Substitutions in an antibody Fv modelled against a HicB-like antitoxin

The surface covered by the binder comprised several β-strands and a neighbouring helix of a bacterial HicB-like antitoxin domain-containing protein. The strands presented aromatic and charged side chains, and the helix presented glycines, glutamates and a phenylalanine. All structures and binding effects were computed, and no binder was made or tested.

Target sequence: MVKKIDRNILNYRVIIEKERYENGKIVYSASCPTLGVFDYGDSIEKALKGIKQGIEGVIEFLTEQGKEIPVDYPEESIVTFTQIRVPEKTARLAVA

Starting Fv: VH: EVQLVESGGGLVQPGGSLRLSCAASGFTIDDYWMHWVRQAPGKGLEWVASIHTYIGITYYADSVKGRFTISADTSKNTAYLQMNSLRAEDTAVYYCARNEEEFTSLFDQSFAYWGQGTLVTVSS VL: DIQMTQSPSSLSASVGDRVTITCRASQSIYKFLAWYQQKPGKAPKLLIYSASSLQSGVPSRFSGSRSGTDFTLTISSLQPEDFATYYCQQSNFFSGTITFGQGTKVEIK

Modelled complex:
Amino acid sequence: MVKKIDRNILNYRVIIEKERYENGKIVYSASCPTLGVFDYGDSIEKALKGIKQGIEGVIEFLTEQGKEIPVDYPEESIVTFTQIRVPEKTARLAVA
Amino acid sequence: EVQLVESGGGLVQPGGSLRLSCAASGFTIDDYWMHWVRQAPGKGLEWVASIHTYIGITYYADSVKGRFTISADTSKNTAYLQMNSLRAEDTAVYYCARNEEEFTSLFDQSFAYWGQGTLVTVSS
Amino acid sequence: DIQMTQSPSSLSASVGDRVTITCRASQSIYKFLAWYQQKPGKAPKLLIYSASSLQSGVPSRFSGSRSGTDFTLTISSLQPEDFATYYCQQSNFFSGTITFGQGTKVEIK
């Protein structure tokens, strides 16, 4: 069954990561892998607002250049976490 | 009250070096984008370099890449511009500037606070 | 590299006039543009950010607008303190650079 798609609405996955700095400051990074766009904010809301505007800017630039615009298809992908058991001899792990 | 005070300007010969300081008060510089903007006598504004200490990102204008280094010392609440291999075209008033908010978006950089500037003259 | 071209280079106006200054970007910069005012011997002052957002403490007679790659600063009724040089600035670090227009001097007629 073909789902009806609104051609005036494009979808992009955005990955938000909480980053804790040494002074206890918390920053949220936002990235859009499909367009190679990223931004930062001191709240999830600010980071999302910033990257959304960045994505809009990239789309406008690509349109002006006559270039194909990469898009995400949310129904064709899953983002998840998988668990890996490691031996008791632990590799060096990055500390957050 | 937010204040930015530049210092370290002066007369230097071509090929010389100079270090500018931007002493900040009323805020912690490591939370903000900090910028250097210069203006040659009778000319317009030219962006030079920017730093955000916590994000760990620096940017440089093409005209200064490889010669200038922007840095910050959080313990002194001071930003710096190390200028090497100076040329006559580097003669300008150098302004230090800060954005309005912490962690400003990469796409909306505007300079809300400015110092009074420090003059650098590169002349034989 | 993104070039910002201001026009006119200078203009003469009287108190009470409506003044319009234009800045054209060499490519799309979306709404990522700021406007500054600078008086002789002083640091620039931010007026407008994000093309049309008024900076806190700036009089409402200042406004900004965008049409494609053309940006406009408007002073609805020029005041004596508005005689200055005005600069536009593209504000998008994602490209790795920040650029200013060459400036527009507003003089008393």

Binder residues are labelled HC (heavy chain) or LC (light chain), and all others belong to the target. Numbering is sequential along each chain, with no antibody scheme applied. Initially, HC CDR-H2 and CDR-H3 lay mainly on the strands, from Tyr21 to Asp42, while LC CDR-L1 lay along the helix, from Gln53 to Glu64. Each variant was built on, and compared with, the best design so far.

HC Y54F/F107L was predicted to bind more weakly than the starting design. In CDR-H2, HC Phe54 still rested against Tyr21 and Lys25 but lost the tyrosine's hydrogen bond to Asn23. In CDR-H3, HC Phe107 had packed against Val37, Asp39 and Gly54, whereas leucine only grazed Asp39, Gly50 and Gly54. Glycines leave a helix face exposed, and a broad ring may have covered it better.

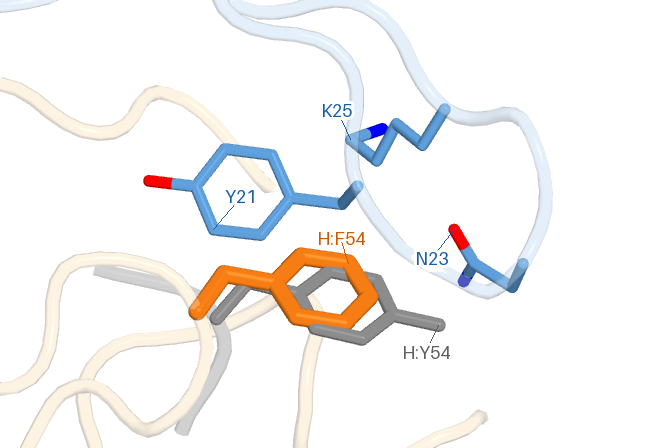
HC Y54F beside target Tyr21, Asn23 and Lys25, with the old side chain gray, the new one orange and target residues blue. In every panel, a dashed line is a polar contact in that particular model; the text counts only contacts that most of the models share.

With HC D30N/E101D/S105A, predicted affinity decreased sharply, and the Fv could not be placed reliably. HC Asp30 had made no lasting contact and HC Glu101 had only brushed Lys46, but HC Ser105 had hydrogen-bonded to Asp39. Loss of that hydroxyl was the likeliest cause, although it was not isolated.

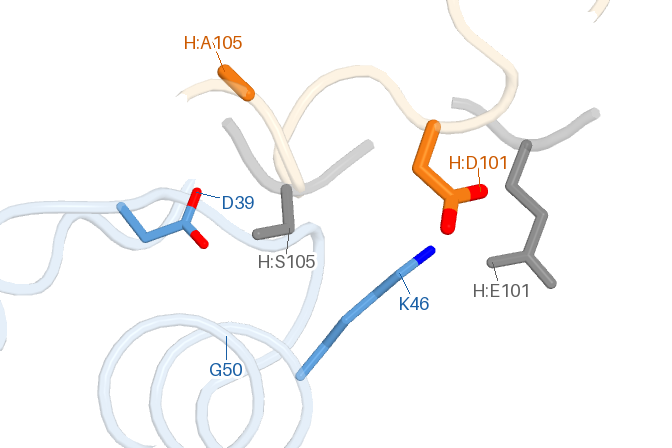
HC S105A and E101D with target Asp39, Lys46 and Gly50.

HC S105T with LC Y30K was predicted to bind much more weakly, again without a dependable pose. LC Tyr30 had lain across Gln53, Glu56 and Gly57 and hydrogen-bonded to Glu56. Lysine suited the nearby acids in charge but lacked a flat ring. Threonine retained a hydroxyl at HC position 105, though its added methyl may have been hard to accommodate.

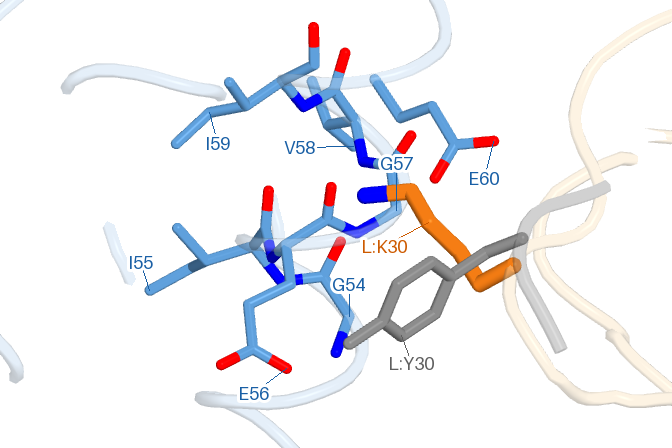
LC Y30K laid onto the earlier design's pose, with target Gly54 through Glu60.

The modelled interface deteriorated severely for HC Y54D/E101R with LC Y30F. No credible complex emerged, so only the former contacts offered clues. Aspartate removed the HC ring that had met Tyr21 and Lys25, LC Phe30 lacked the hydroxyl that had engaged Glu56, and HC Arg101 put a positive charge where glutamate had approached Lys46.

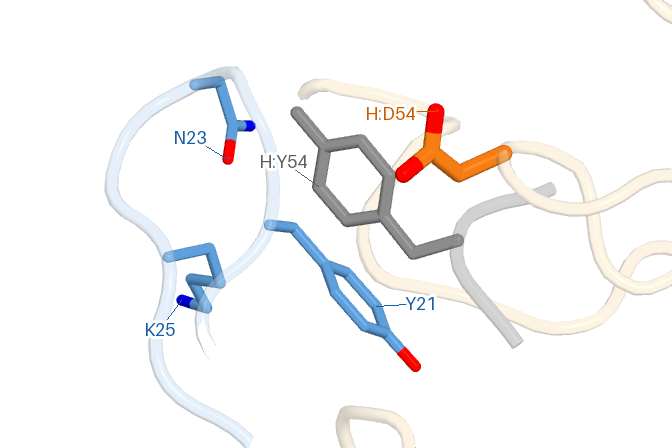
HC Y54D laid onto the earlier design's pose, with target Tyr21, Asn23 and Lys25.

HC Y54S/S105K also produced a large decrease in predicted affinity and left the pose undetermined. Serine was probably too small to replace the packing of HC Tyr54. Lysine could in principle pair with Asp39, but its long side chain may not have fitted where HC Ser105 had bonded at close range.

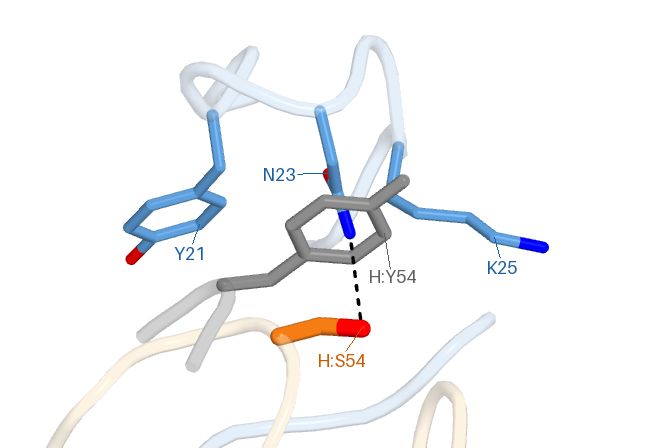
HC Y54S with target Tyr21, Asn23 and Lys25.

HC Y54F with LC Q27P/S28T was predicted to bind more tightly and became the best design so far. LC Thr28 kept serine's hydrogen bond to Glu60 and backbone bond to Glu64, and added packing against Glu60, Phe61 and Glu64, plausibly through its methyl group. LC Pro27 met Phe61, as glutamine had. HC Phe54 gave up Asn23 but reached Val27, and HC Phe103 gained contact with Tyr40. Since HC Y54F had also appeared in a variant of lower predicted affinity, the LC pair was the more plausible source of the gain.

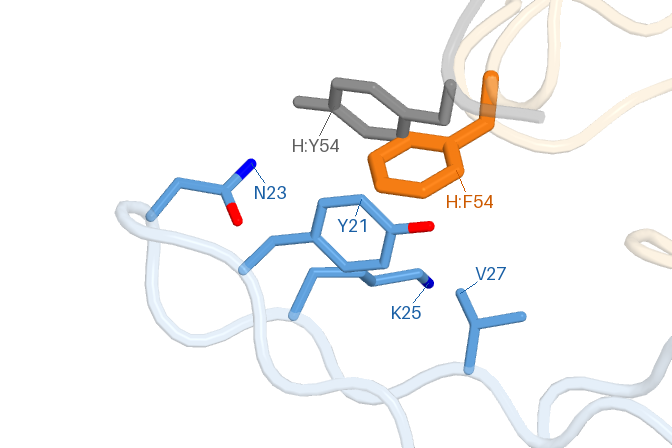
HC Y54F with target Tyr21, Asn23, Lys25 and Val27.

For HC S105F/L106P with LC F94P, predicted affinity decreased steeply and no reliable pose was found. HC Leu106 had packed against Phe38 and Asp39 and bonded to Asp39 through its backbone. Proline has no amide hydrogen and restricts the backbone, so it may have disrupted this strand contact. The variant also removed the HC Ser105 hydroxyl and the CDR-L3 ring, LC Phe94, that had covered Val58 and Phe61.

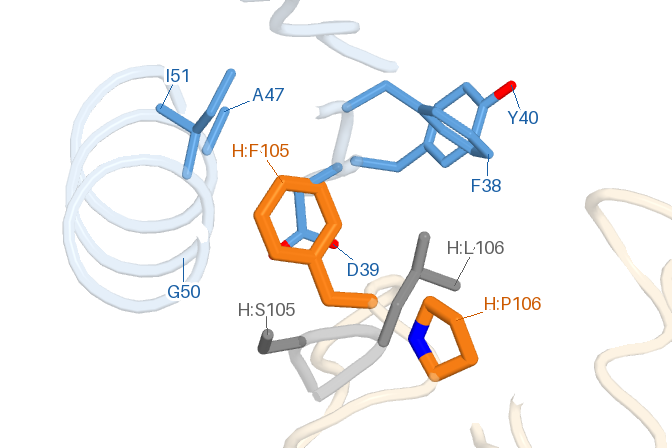
HC L106P and S105F laid onto the earlier design's pose, with target Phe38, Asp39, Tyr40, Ala47, Gly50 and Ile51.

HC S105V/L106F/D108P was predicted to bind far more weakly. The pose shifted, and the backbone bond to Asp39 passed from HC position 106 to HC Val105, which packed along Phe38, Asp39 and Tyr40. HC Phe106 retained only Phe38, and HC position 108 remained out of steady contact. HC Asp31 and Phe54 gained Tyr40, while HC Phe103 lost Val27. The new contacts apparently did not compensate for the altered seating of CDR-H3.

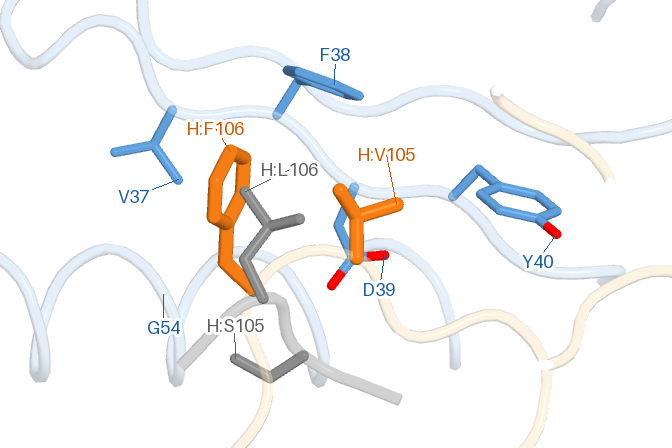
HC L106F and S105V with target Val37, Phe38, Asp39, Tyr40 and Gly54, the old binder laid onto the new pose.

The modelled interface improved for HC F54Y with LC K31R, and both substitutions were carried forward in the new best design so far. The restored HC Tyr54 kept the packing against Tyr21, Lys25 and Val27 and now hydrogen-bonded to the Lys25 backbone. LC Arg31 made less contact with Gln53 than lysine had. Elsewhere, LC Phe93 gained Phe61, while HC Glu102 lost a backbone bond to Lys46 and HC Phe103 lost Gly41. The tyrosine's new bond offered a reasonable explanation, but neither substitution was assessed alone.

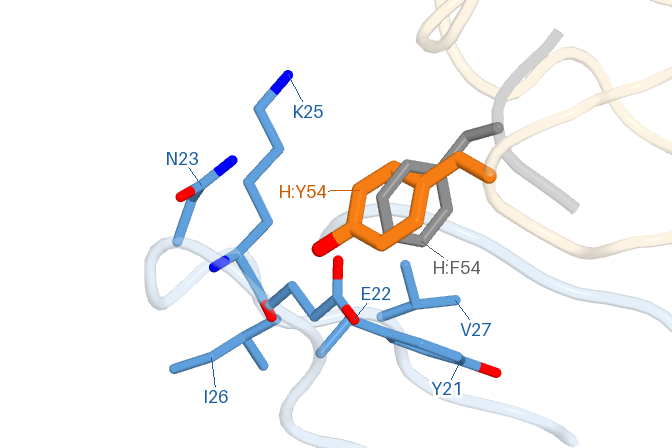
HC F54Y with target Tyr21, Glu22, Asn23, Lys25, Ile26 and Val27.

Predicted affinity decreased with LC T28S/F94P. LC Ser28 preserved the hydrogen bonds to Glu60 and Glu64 but no longer packed against Phe61 or Glu64. LC Pro94 made no sustained contact, and LC Phe93 also came away from Phe61. Both substitutions thus uncovered the same aromatic side chain, suggesting that its burial mattered.

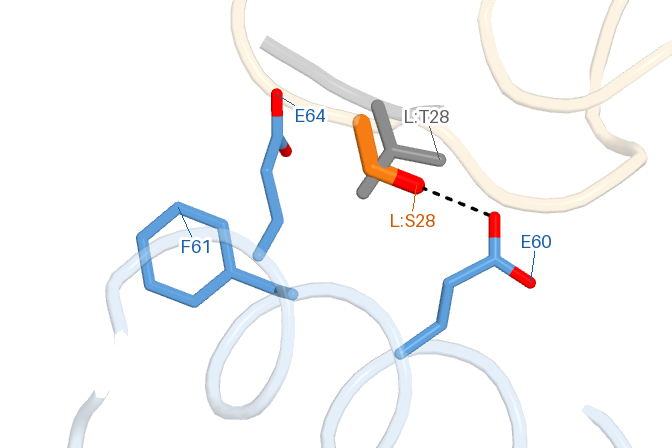
LC T28S with target Glu60, Phe61 and Glu64.

HC L106K with LC F32S was predicted to bind considerably more weakly. HC Leu106 had rested on Phe38, Asp39 and Tyr40, whereas lysine merely skimmed Phe38 and Asp39, lost the backbone bond and formed no salt bridge. LC Ser32 lost the phenylalanine's contact with Gln53. HC Phe103 regained Gly41, but the loss of nonpolar packing in both chains probably dominated.

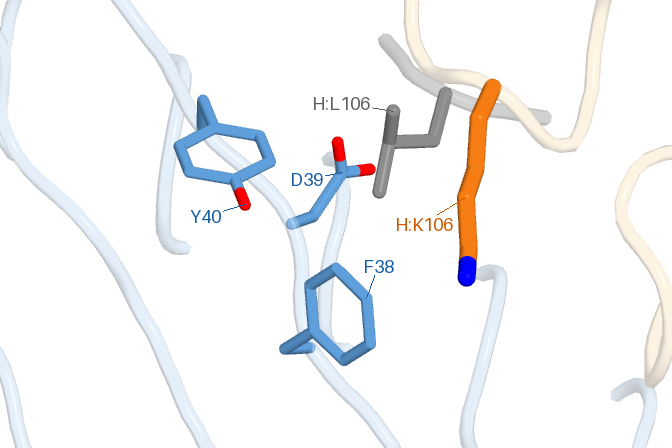
HC L106K with target Phe38, Asp39 and Tyr40.

LC P27T/F93Y/F94L caused the modelled interface to deteriorate markedly. LC Phe93 had covered Gly57, Val58 and Phe61, but tyrosine left that patch and only brushed Val37, perhaps because its hydroxyl was unsuited to the nonpolar site. LC Thr27 exchanged packing on Phe61 for a hydrogen bond to Glu64, while LC Leu94 stayed against Phe61.

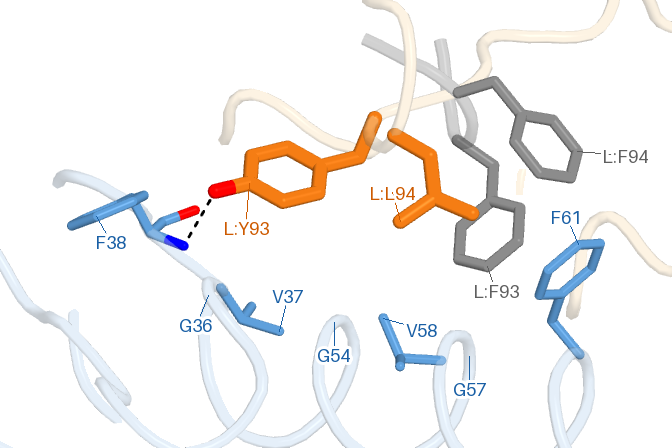
LC F93Y and F94L with target Gly36, Val37, Phe38, Gly54, Gly57, Val58 and Phe61.

A large decrease in predicted affinity followed HC F103D/F107Y with LC F32A, and the pose became uncertain. HC Phe103 had packed against Val27 and Asp42, so aspartate there risked repulsion as well as lost packing. HC Tyr107 added a hydroxyl to the ring that had met Val37 and Gly54, and LC Ala32 removed the ring beside Gln53.

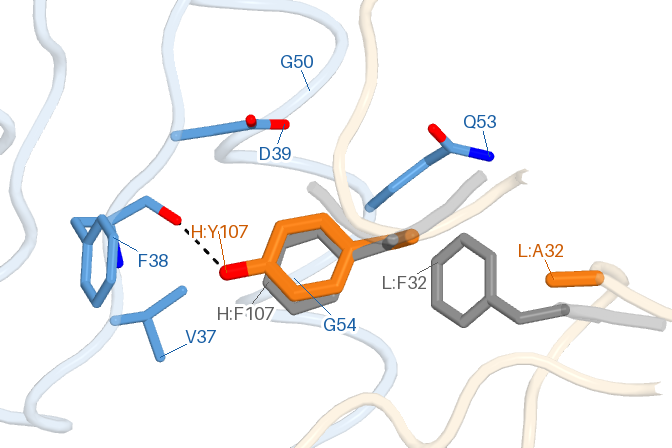
HC F107Y and LC F32A with target Val37, Phe38, Asp39, Gly50, Gln53 and Gly54.

HC F107H with LC F94M was predicted to bind much more weakly. HC His107 hydrogen-bonded to the Phe38 backbone and kept Gly54, but gave up packing against Val37 and Asp39. LC Met94 still met Phe61, and HC Phe103 picked up Gly41. As with leucine and tyrosine, the result was consistent with HC position 107 preferring a broad, wholly nonpolar ring.

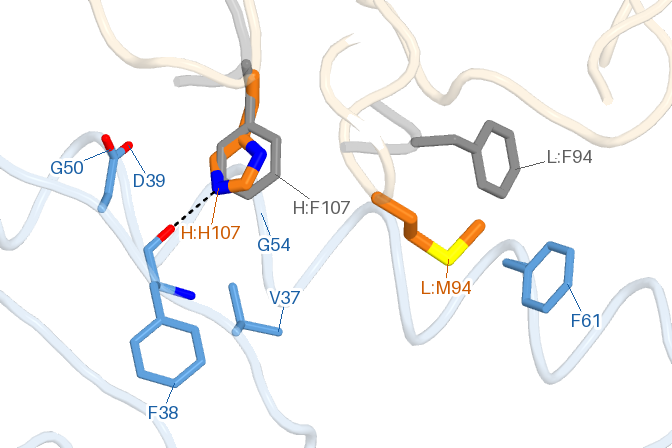
HC F107H and LC F94M with target Val37, Phe38, Asp39, Gly50, Gly54 and Phe61.

Predicted affinity decreased greatly for HC L106P with LC T28I, which yielded no trustworthy pose. Proline again threatened the HC backbone bond to Asp39. Isoleucine kept the branched shape of LC Thr28 but lacked the hydroxyl that had bonded to Glu60. Either loss could have contributed.

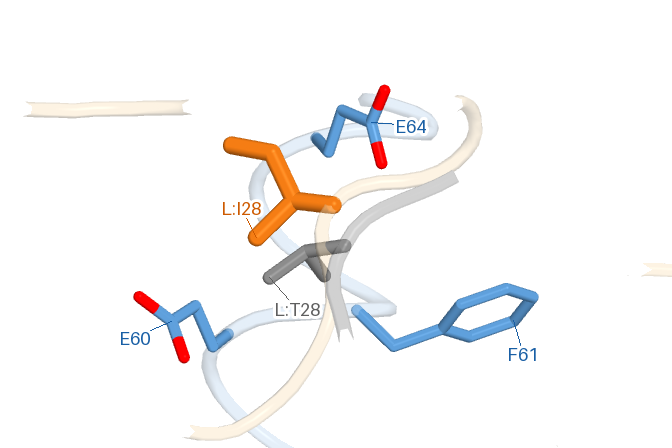
LC T28I with target Glu60, Phe61 and Glu64.

For HC I55V/F103A with LC P27W, the modelled interface deteriorated substantially and no convincing placement remained. The HC substitutions shortened the side chains that had met Tyr40 (HC Ile55) and Val27 and Asp42 (HC Phe103). Tryptophan may have been too bulky where LC Pro27 had fitted against Phe61.

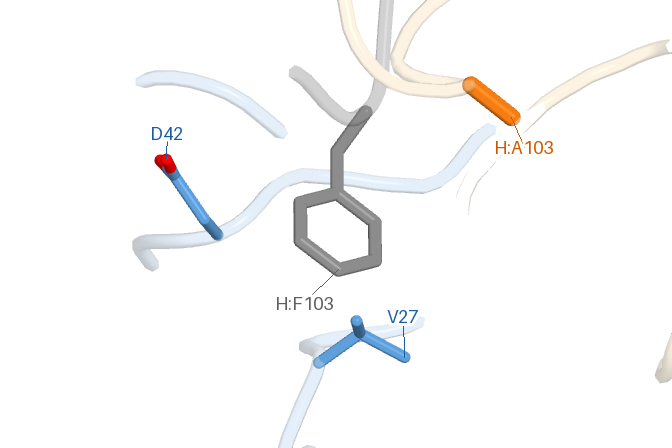
HC F103A with target Val27 and Asp42.

The best design overall carried LC Q27P/S28T/K31R, with the HC back at its starting sequence. It was predicted to bind more tightly than the starting Fv, and its interface was modelled with moderate confidence.

Final Fv: VH: EVQLVESGGGLVQPGGSLRLSCAASGFTIDDYWMHWVRQAPGKGLEWVASIHTYIGITYYADSVKGRFTISADTSKNTAYLQMNSLRAEDTAVYYCARNEEEFTSLFDQSFAYWGQGTLVTVSS VL: DIQMTQSPSSLSASVGDRVTITCRASPTIYRFLAWYQQKPGKAPKLLIYSASSLQSGVPSRFSGSRSGTDFTLTISSLQPEDFATYYCQQSNFFSGTITFGQGTKVEIK

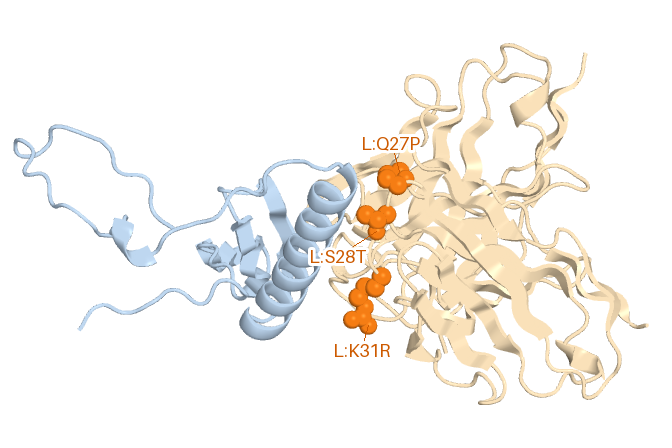
The whole final complex, with the target pale blue, the binder pale orange and side chains that differ from the start as orange spheres.

Because substitutions were always combined, preferences at single positions remained inferences. On the strands, the predictions favored a small hydroxyl (HC Ser105) and an aliphatic residue with an available backbone amide (HC Leu106) at Asp39, flanked by nonpolar rings on Val27 (HC Phe103) and on Val37 and Gly54 (HC Phe107). They also favored an aromatic at HC position 54, with tyrosine adding a bond to the Lys25 backbone. On the helix, they favored enclosing Phe61 with LC Pro27, Thr28, Phe93 and Phe94, hydroxyls for Glu56 and Glu60 (LC Tyr30 and Thr28), and a ring beside Gln53 (LC Phe32). Salt bridges from HC Asp31 to Lys25 and LC Arg66 to Glu60 were present but never probed. The predictions disfavored shrinking the contact rings, replacing HC Ser105, placing proline at HC position 106, and trading nonpolar packing for charge or an isolated hydrogen bond.